Engineer: The target is a DUF3263 domain-containing protein from Mycobacteriaceae. Its site mixes arginines and aspartates with exposed aromatic rings, so a binder has to satisfy charged and greasy surfaces side by side. We start from a 93-residue minibinder.

Target: MLLQERETTMHLDWYDRGILTFVLGCATGAEPSNDASLAQFGITTPRVMRRFDAVLDAVRSHQFPLDDADLTLVHQAVDYRDHMPRTG

Starting binder: GFSKKEKEFLYDLFVELMEALSEITDENEEEGIKKLVKIVKKFAKKEKISPLDALDKMFDLGYEEGSSMNEAMDNMSDKKKKLIIKLFKALNQ

Analyst: The binder meets that site mainly through helices 3 and 4. All structures and binding changes here are computed, and none is confirmed by measurement.

Engineer: A colleague thinks the binder edit Asp53Ser weakens predicted binding. Is that true?

Analyst: Yes, predicted binding falls. Asp53, on helix 3, forms salt bridges with the target's Arg47 and Arg50. Serine, short and neutral, keeps no steady contact, so the lost charge pairing probably explains it. The start remains the running best.

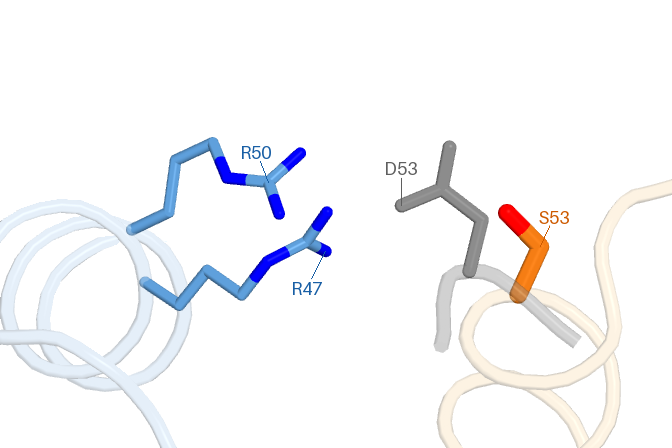
Asp53Ser near the target's Arg47 and Arg50, with the old side chain gray, the new one orange and target residues blue. The close-ups each come from a single predicted structure, whose polar contacts are dashed; the description keeps to bonds found in a majority of the models.

Engineer: Does Asp60Ala make the modelled binder less sticky?

Analyst: Yes, it is predicted to be less sticky. Further along helix 3, Asp60 pairs with the target's Arg51, which alanine only grazes. New contacts from helix 4 apparently cannot replace that salt bridge, and Asp60 stays.

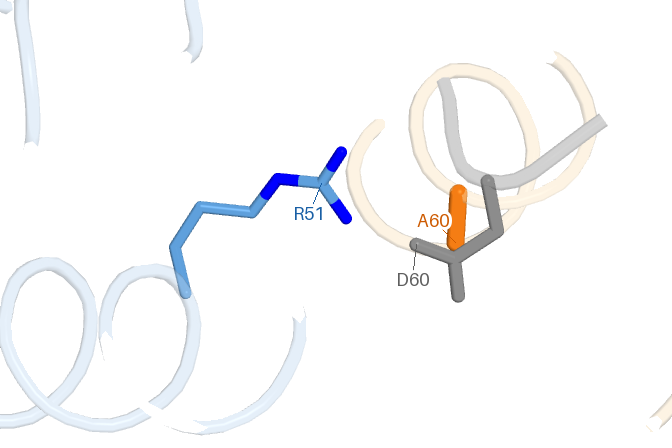
Asp60Ala beside the target's Arg51.

Engineer: How does binding shift, if at all, with Asp74His?

Analyst: It is predicted to shift sharply downward. Asp74, late in helix 3, hydrogen-bonds to the target's His11 and Trp14 backbone. Histidine instead meets the target's Met10 and Asp16, and the binder repositions. The ring seems a poor substitute for a small hydrogen-bond acceptor, so it is dropped.

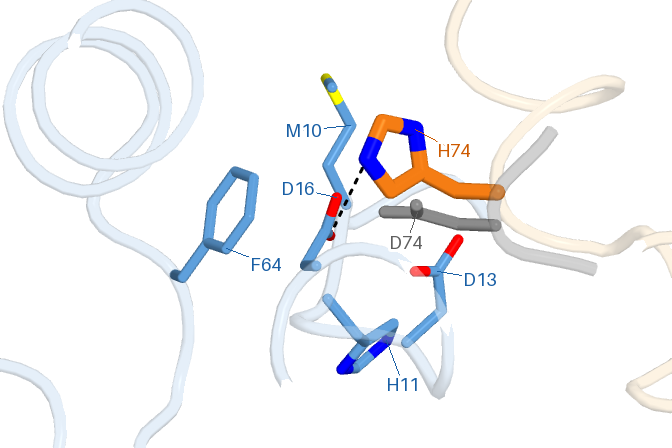
Asp74His, with the old binder laid onto the new pose, near the target's Met10, His11 and Asp16.

Engineer: What is the predicted consequence of Phe88Gln?

Analyst: Improvement. Phe88, on helix 4, rests against the target's Tyr15 and Ile43. Glutamine keeps that packing and adds hydrogen bonds to the target's Tyr15 and Phe41 backbone. Its amide apparently satisfies polar groups that a phenyl ring cannot. This becomes the running best.

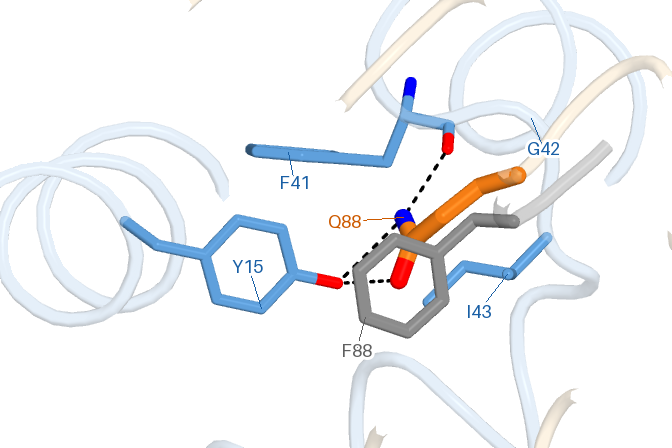
Phe88Gln among the target's Tyr15, Phe41 and Ile43.

Engineer: My colleague expects Asp53Glu to bind more poorly than the running best. Does it?

Analyst: Yes, much more poorly in the prediction. Glutamate keeps the charge but loses the salt bridges to the target's Arg47 and Arg50, only brushing the former. One extra methylene probably misplaces the carboxylate, so Asp53 stays.

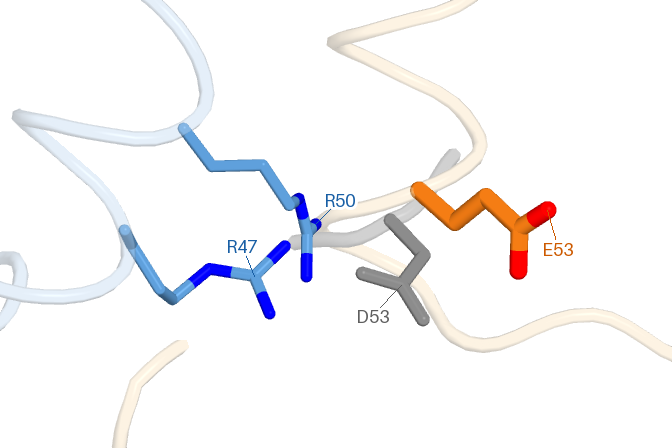
Asp53Glu near the target's Arg47 and Arg50.

Engineer: With Asp56Ile, does the binder lose stickiness?

Analyst: Yes, the predicted loss is large. Asp56, on helix 3, also pairs with the target's Arg47 and Arg50. Isoleucine offers them only hydrocarbon, a likely mismatch, and the variant finds no reliable placement. It is set aside.

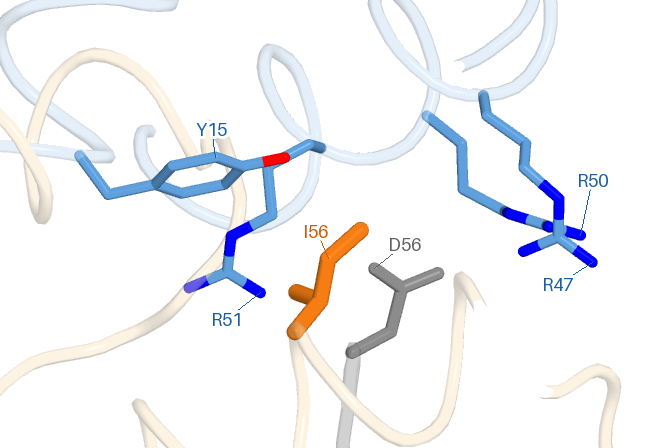
Asp56Ile, laid onto the earlier pose, near the target's Arg47, Arg50 and Arg51.

Engineer: Which way, if any, does Lys81Tyr+Ile84Met move binding?

Analyst: Far downward, by prediction. Both original helix 4 residues lie against the target's Trp14. Tyr81 spreads across the target's Trp14, Tyr15, Gly18 and Phe41 and hydrogen-bonds to its Gln40, while Met84 moves to its Tyr15. The whole binder shifts, which may outweigh the broader contact. Neither edit can be blamed alone, and neither is kept.

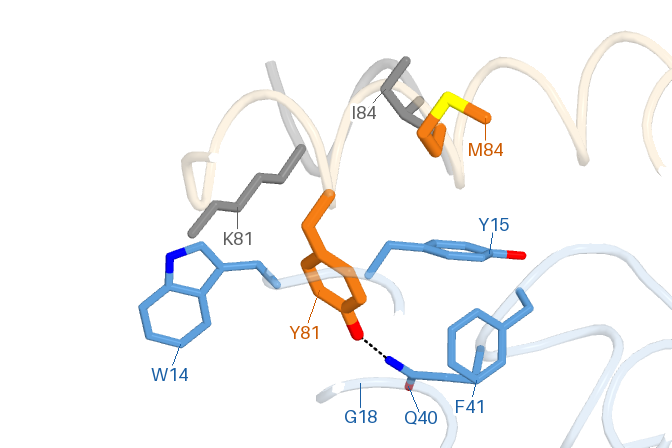
Lys81Tyr+Ile84Met near the target's Trp14, Tyr15, Gln40 and Phe41.

Engineer: What verdict describes the predicted effect of Phe59Glu?

Analyst: Decline, and a steep one. Phe59, on helix 3, leans on the target's Tyr15. With glutamate, no dependable binding arrangement emerges. Losing the aromatic contact and putting an acid near the target's Asp13 could both contribute, so phenylalanine stays.

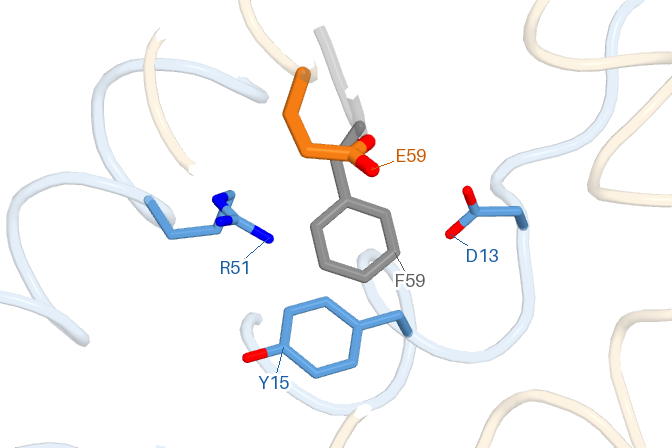
Phe59Glu near the target's Asp13, Tyr15 and Arg51.

Engineer: Is my colleague right that Leu52His+Asp53Leu binds more poorly?

Analyst: Yes, predicted binding is far weaker. Early in helix 3, Leu52 nestles against the target's Ile43 and Arg47, next to Asp53's salt bridges. The variant has no trustworthy placement and is dropped. Losing Asp53 fits the earlier declines, but the histidine's share is unknown.

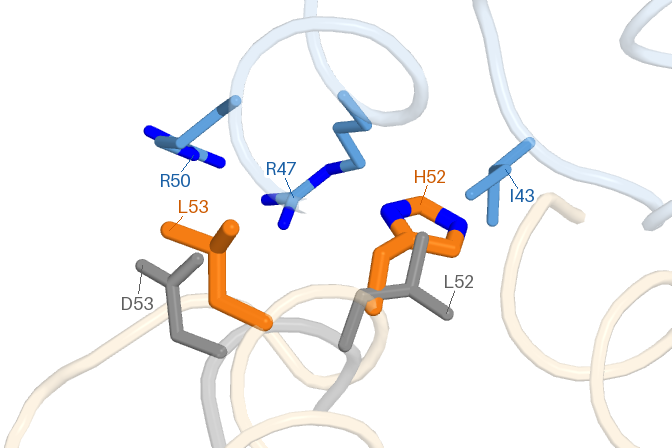
Leu52His+Asp53Leu, laid onto the earlier pose, near the target's Ile43, Arg47 and Arg50.

Engineer: Does Gly62Arg+Asn92Ser leave the binder less sticky?

Analyst: No, it is predicted to be stickier. Gly62, on helix 3, hardly reaches the target, whereas arginine forms salt bridges with the target's Asp13 and Asp16. On helix 4, Asn92 only skims the target's Leu38 and Gly42, while serine hydrogen-bonds to that glycine's backbone. Either edit or both could account for the gain, and both enter the running best.

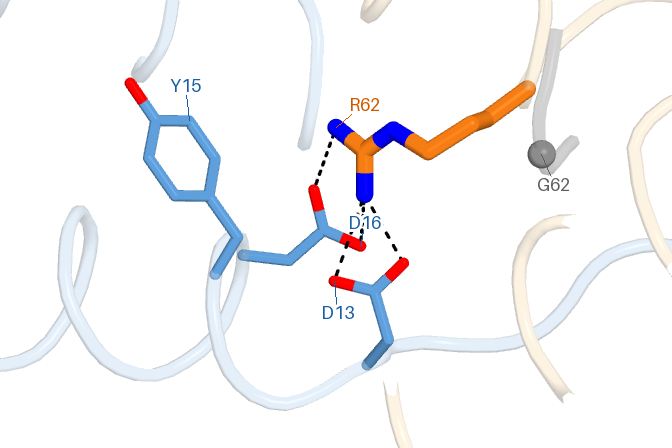
Gly62Arg near the target's Asp13, Tyr15 and Asp16.

Engineer: How does binding respond, if at all, to Gln88Tyr?

Analyst: It drops steeply in the prediction. Tyrosine still contacts the target's Tyr15 and Ile43 but loses glutamine's hydrogen bonds. Its hydroxyl presumably cannot sit where the amide does, so Gln88 stays.

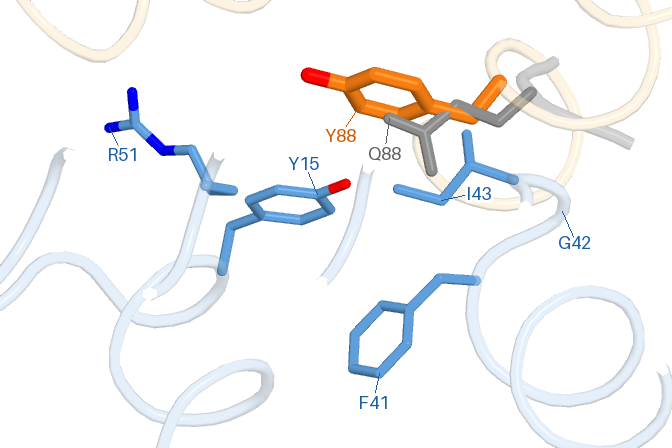
Gln88Tyr among the target's Tyr15, Phe41 and Ile43.

Engineer: What is predicted for Met73Tyr+Gln88Trp?

Analyst: Decline. Met73, on helix 3, lies across the target's Asp13, Trp14 and Tyr15. Tyrosine gives up the last of these, though it still hydrogen-bonds to the target's Trp14. Trp88 packs in glutamine's place without its hydrogen bonds. That echoes the other aromatics there, but the edits are not separated, and both are dropped.

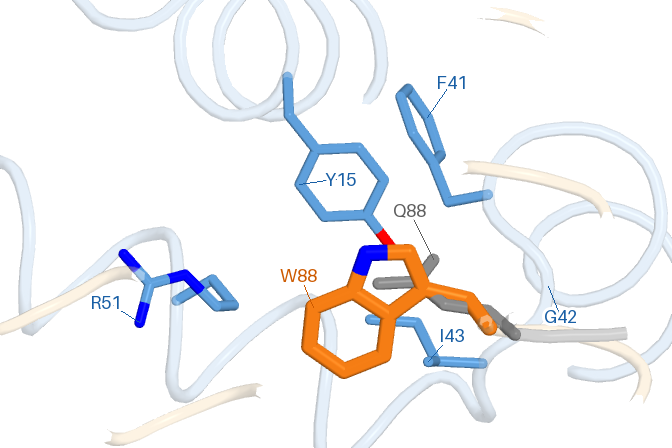
Gln88Trp among the target's Tyr15, Gly42 and Ile43.

Engineer: My colleague thinks Lys4Glu binds more poorly than the running best. Is that so?

Analyst: No, it is predicted to bind more strongly, and becomes the running best. Position 4 is on helix 1, and neither side chain keeps steady contact with the target, so contacts do not explain the gain.

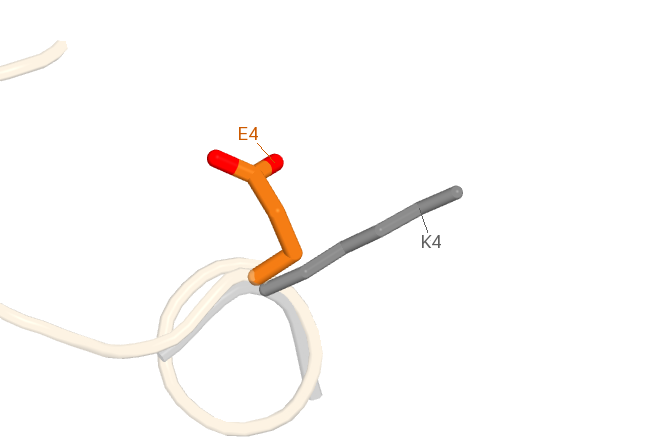
Lys4Glu, with no target residue close enough to draw.

Engineer: Is the binder less sticky with Arg62Asn+Asn70Gln?

Analyst: Yes, far less in the prediction. Arg62 pairs with the target's Asp13 and Asp16, despite the target's like-charged Arg51 nearby. Asn70, also on helix 3, hydrogen-bonds to the target's Asp13 and His11 backbone. The variant has no convincing placement. Lost charge, a longer amide or both may be responsible, and neither edit is kept.

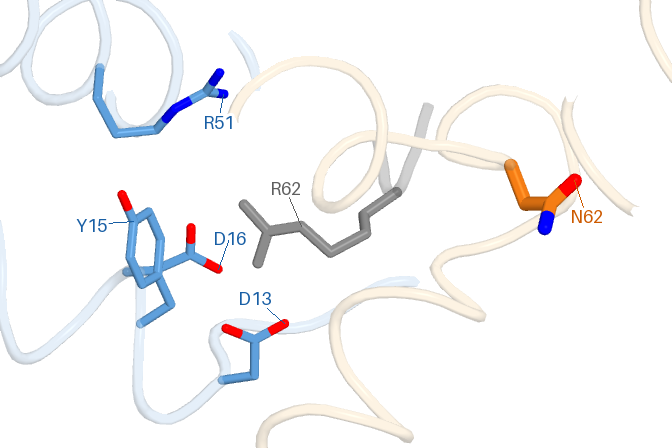
Arg62Asn, laid onto the earlier pose, near the target's Asp13, Asp16 and Arg51.

Engineer: What shift in binding, if any, comes with Lys81Thr?

Analyst: A large downward one is predicted. Threonine keeps lysine's contact with the target's Trp14 and adds packing and a hydrogen bond with its Tyr15. However, the binder moves, and its Asn70 loses the target's His11. The Tyr81 variant also moved, suggesting that lysine helps maintain the alignment, so it stays.

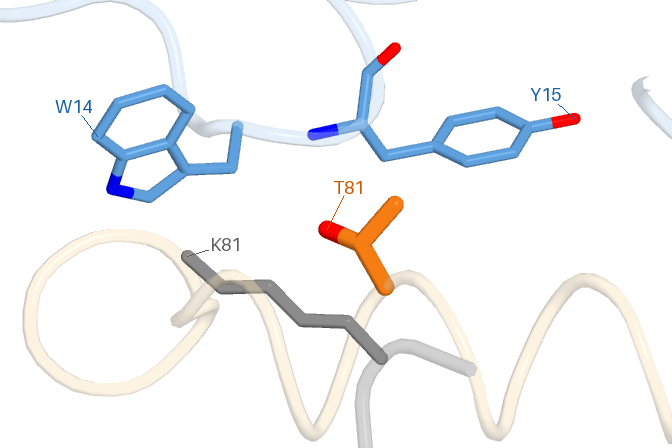
Lys81Thr beside the target's Trp14 and Tyr15.

Engineer: Can you give the predicted effect of Glu71Asp?

Analyst: Decline, by a wide margin. Glu71, on helix 3, only brushes the target's His11, while aspartate hydrogen-bonds to it. The binder's Asp56 loses a backbone hydrogen bond with the target's Arg51, but these changes hardly explain so large a fall. Glu71 stays.

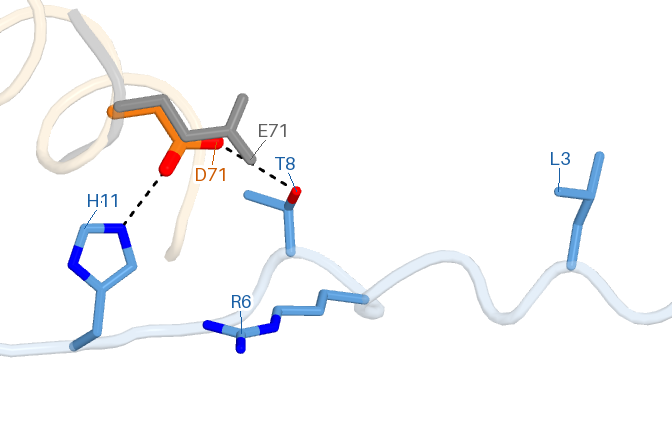
Glu71Asp near the target's Arg6, Thr8 and His11.

Engineer: Does Tyr63Ile bind more poorly, as my colleague suspects?

Analyst: Yes, predicted binding weakens. Tyr63, on helix 3, hydrogen-bonds with the target's Asp16 and His62 and covers its Ala54, Val55, Ala58 and Phe64. Isoleucine keeps much of that greasy contact but loses the hydrogen bonds. Tyrosine's reach and hydroxyl probably both matter, and it is retained.

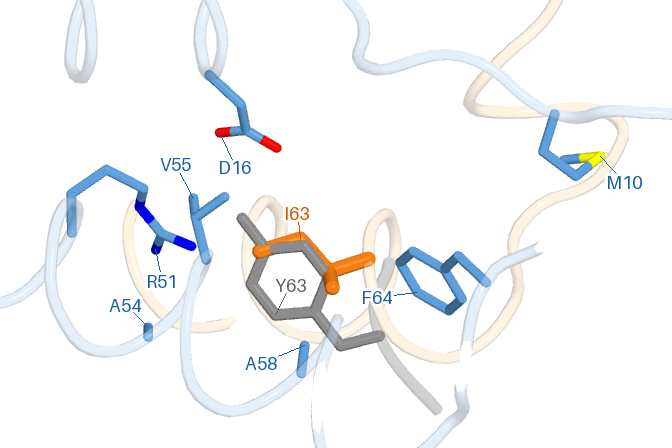
Tyr63Ile near the target's Asp16, Val55, Ala58 and Phe64.

Engineer: With Lys4Glu now in place, does Gln88Tyr make the binder less sticky?

Analyst: Yes, again with a large predicted loss. The ring rests on the target's Tyr15 and Ile43, but glutamine's hydrogen bonds to the target's Tyr15 and Phe41 backbone disappear, which is the likely cause. Gln88 stays.

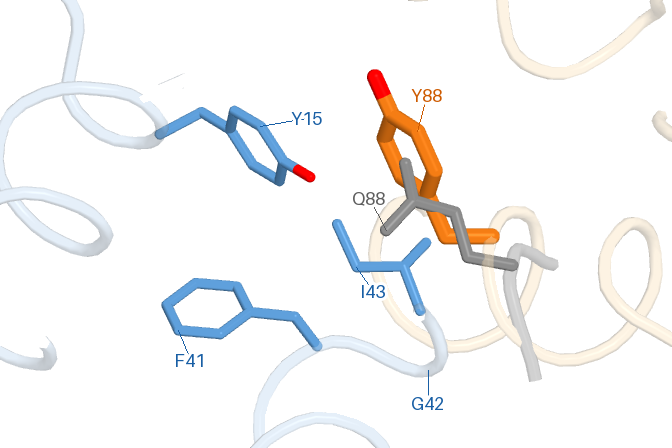
Gln88Tyr beside the target's Tyr15, Phe41, Gly42 and Ile43.

Engineer: Which design comes out best overall?

Analyst: The one carrying Lys4Glu+Gly62Arg+Phe88Gln+Asn92Ser. It is predicted to bind far better than the start, with a confidently modelled interface.

Final binder: GFSEKEKEFLYDLFVELMEALSEITDENEEEGIKKLVKIVKKFAKKEKISPLDALDKMFDLRYEEGSSMNEAMDNMSDKKKKLIIKLQKALSQ

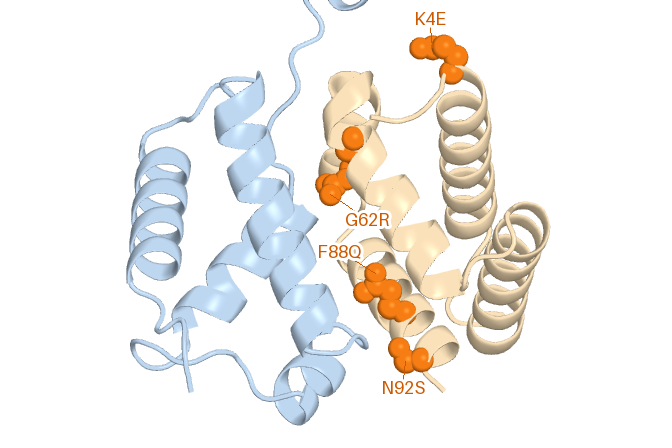
The final complex, with the target pale blue, the binder pale orange and side chains that differ from the start as orange spheres.

Engineer: So what does this target want from a binder?

Analyst: The predictions favor aspartates at binder positions 53, 56 and 60, facing the target's Arg47, Arg50 and Arg51. At 53, even glutamate fares badly. They favor Phe59 against the target's Tyr15, and Tyr63 spanning its Asp16 and the nonpolar patch around its Val55. Binder position 88 prefers glutamine, which both packs and hydrogen-bonds, to an aromatic ring.

Arg62, opposite the target's Asp13 and Asp16, and Ser92, at its Gly42 backbone, are favored as a pair. Glu4 helps for reasons the contacts leave open. Around the target's His11 and Trp14, the favored design keeps Asn70, Glu71, Met73, Asp74, Lys81 and Ile84, though some were changed only in pairs.

The predictions argue against neutralizing the acids facing the arginines, putting an acid at binder position 59, or accepting extra local contacts that displace the whole binder.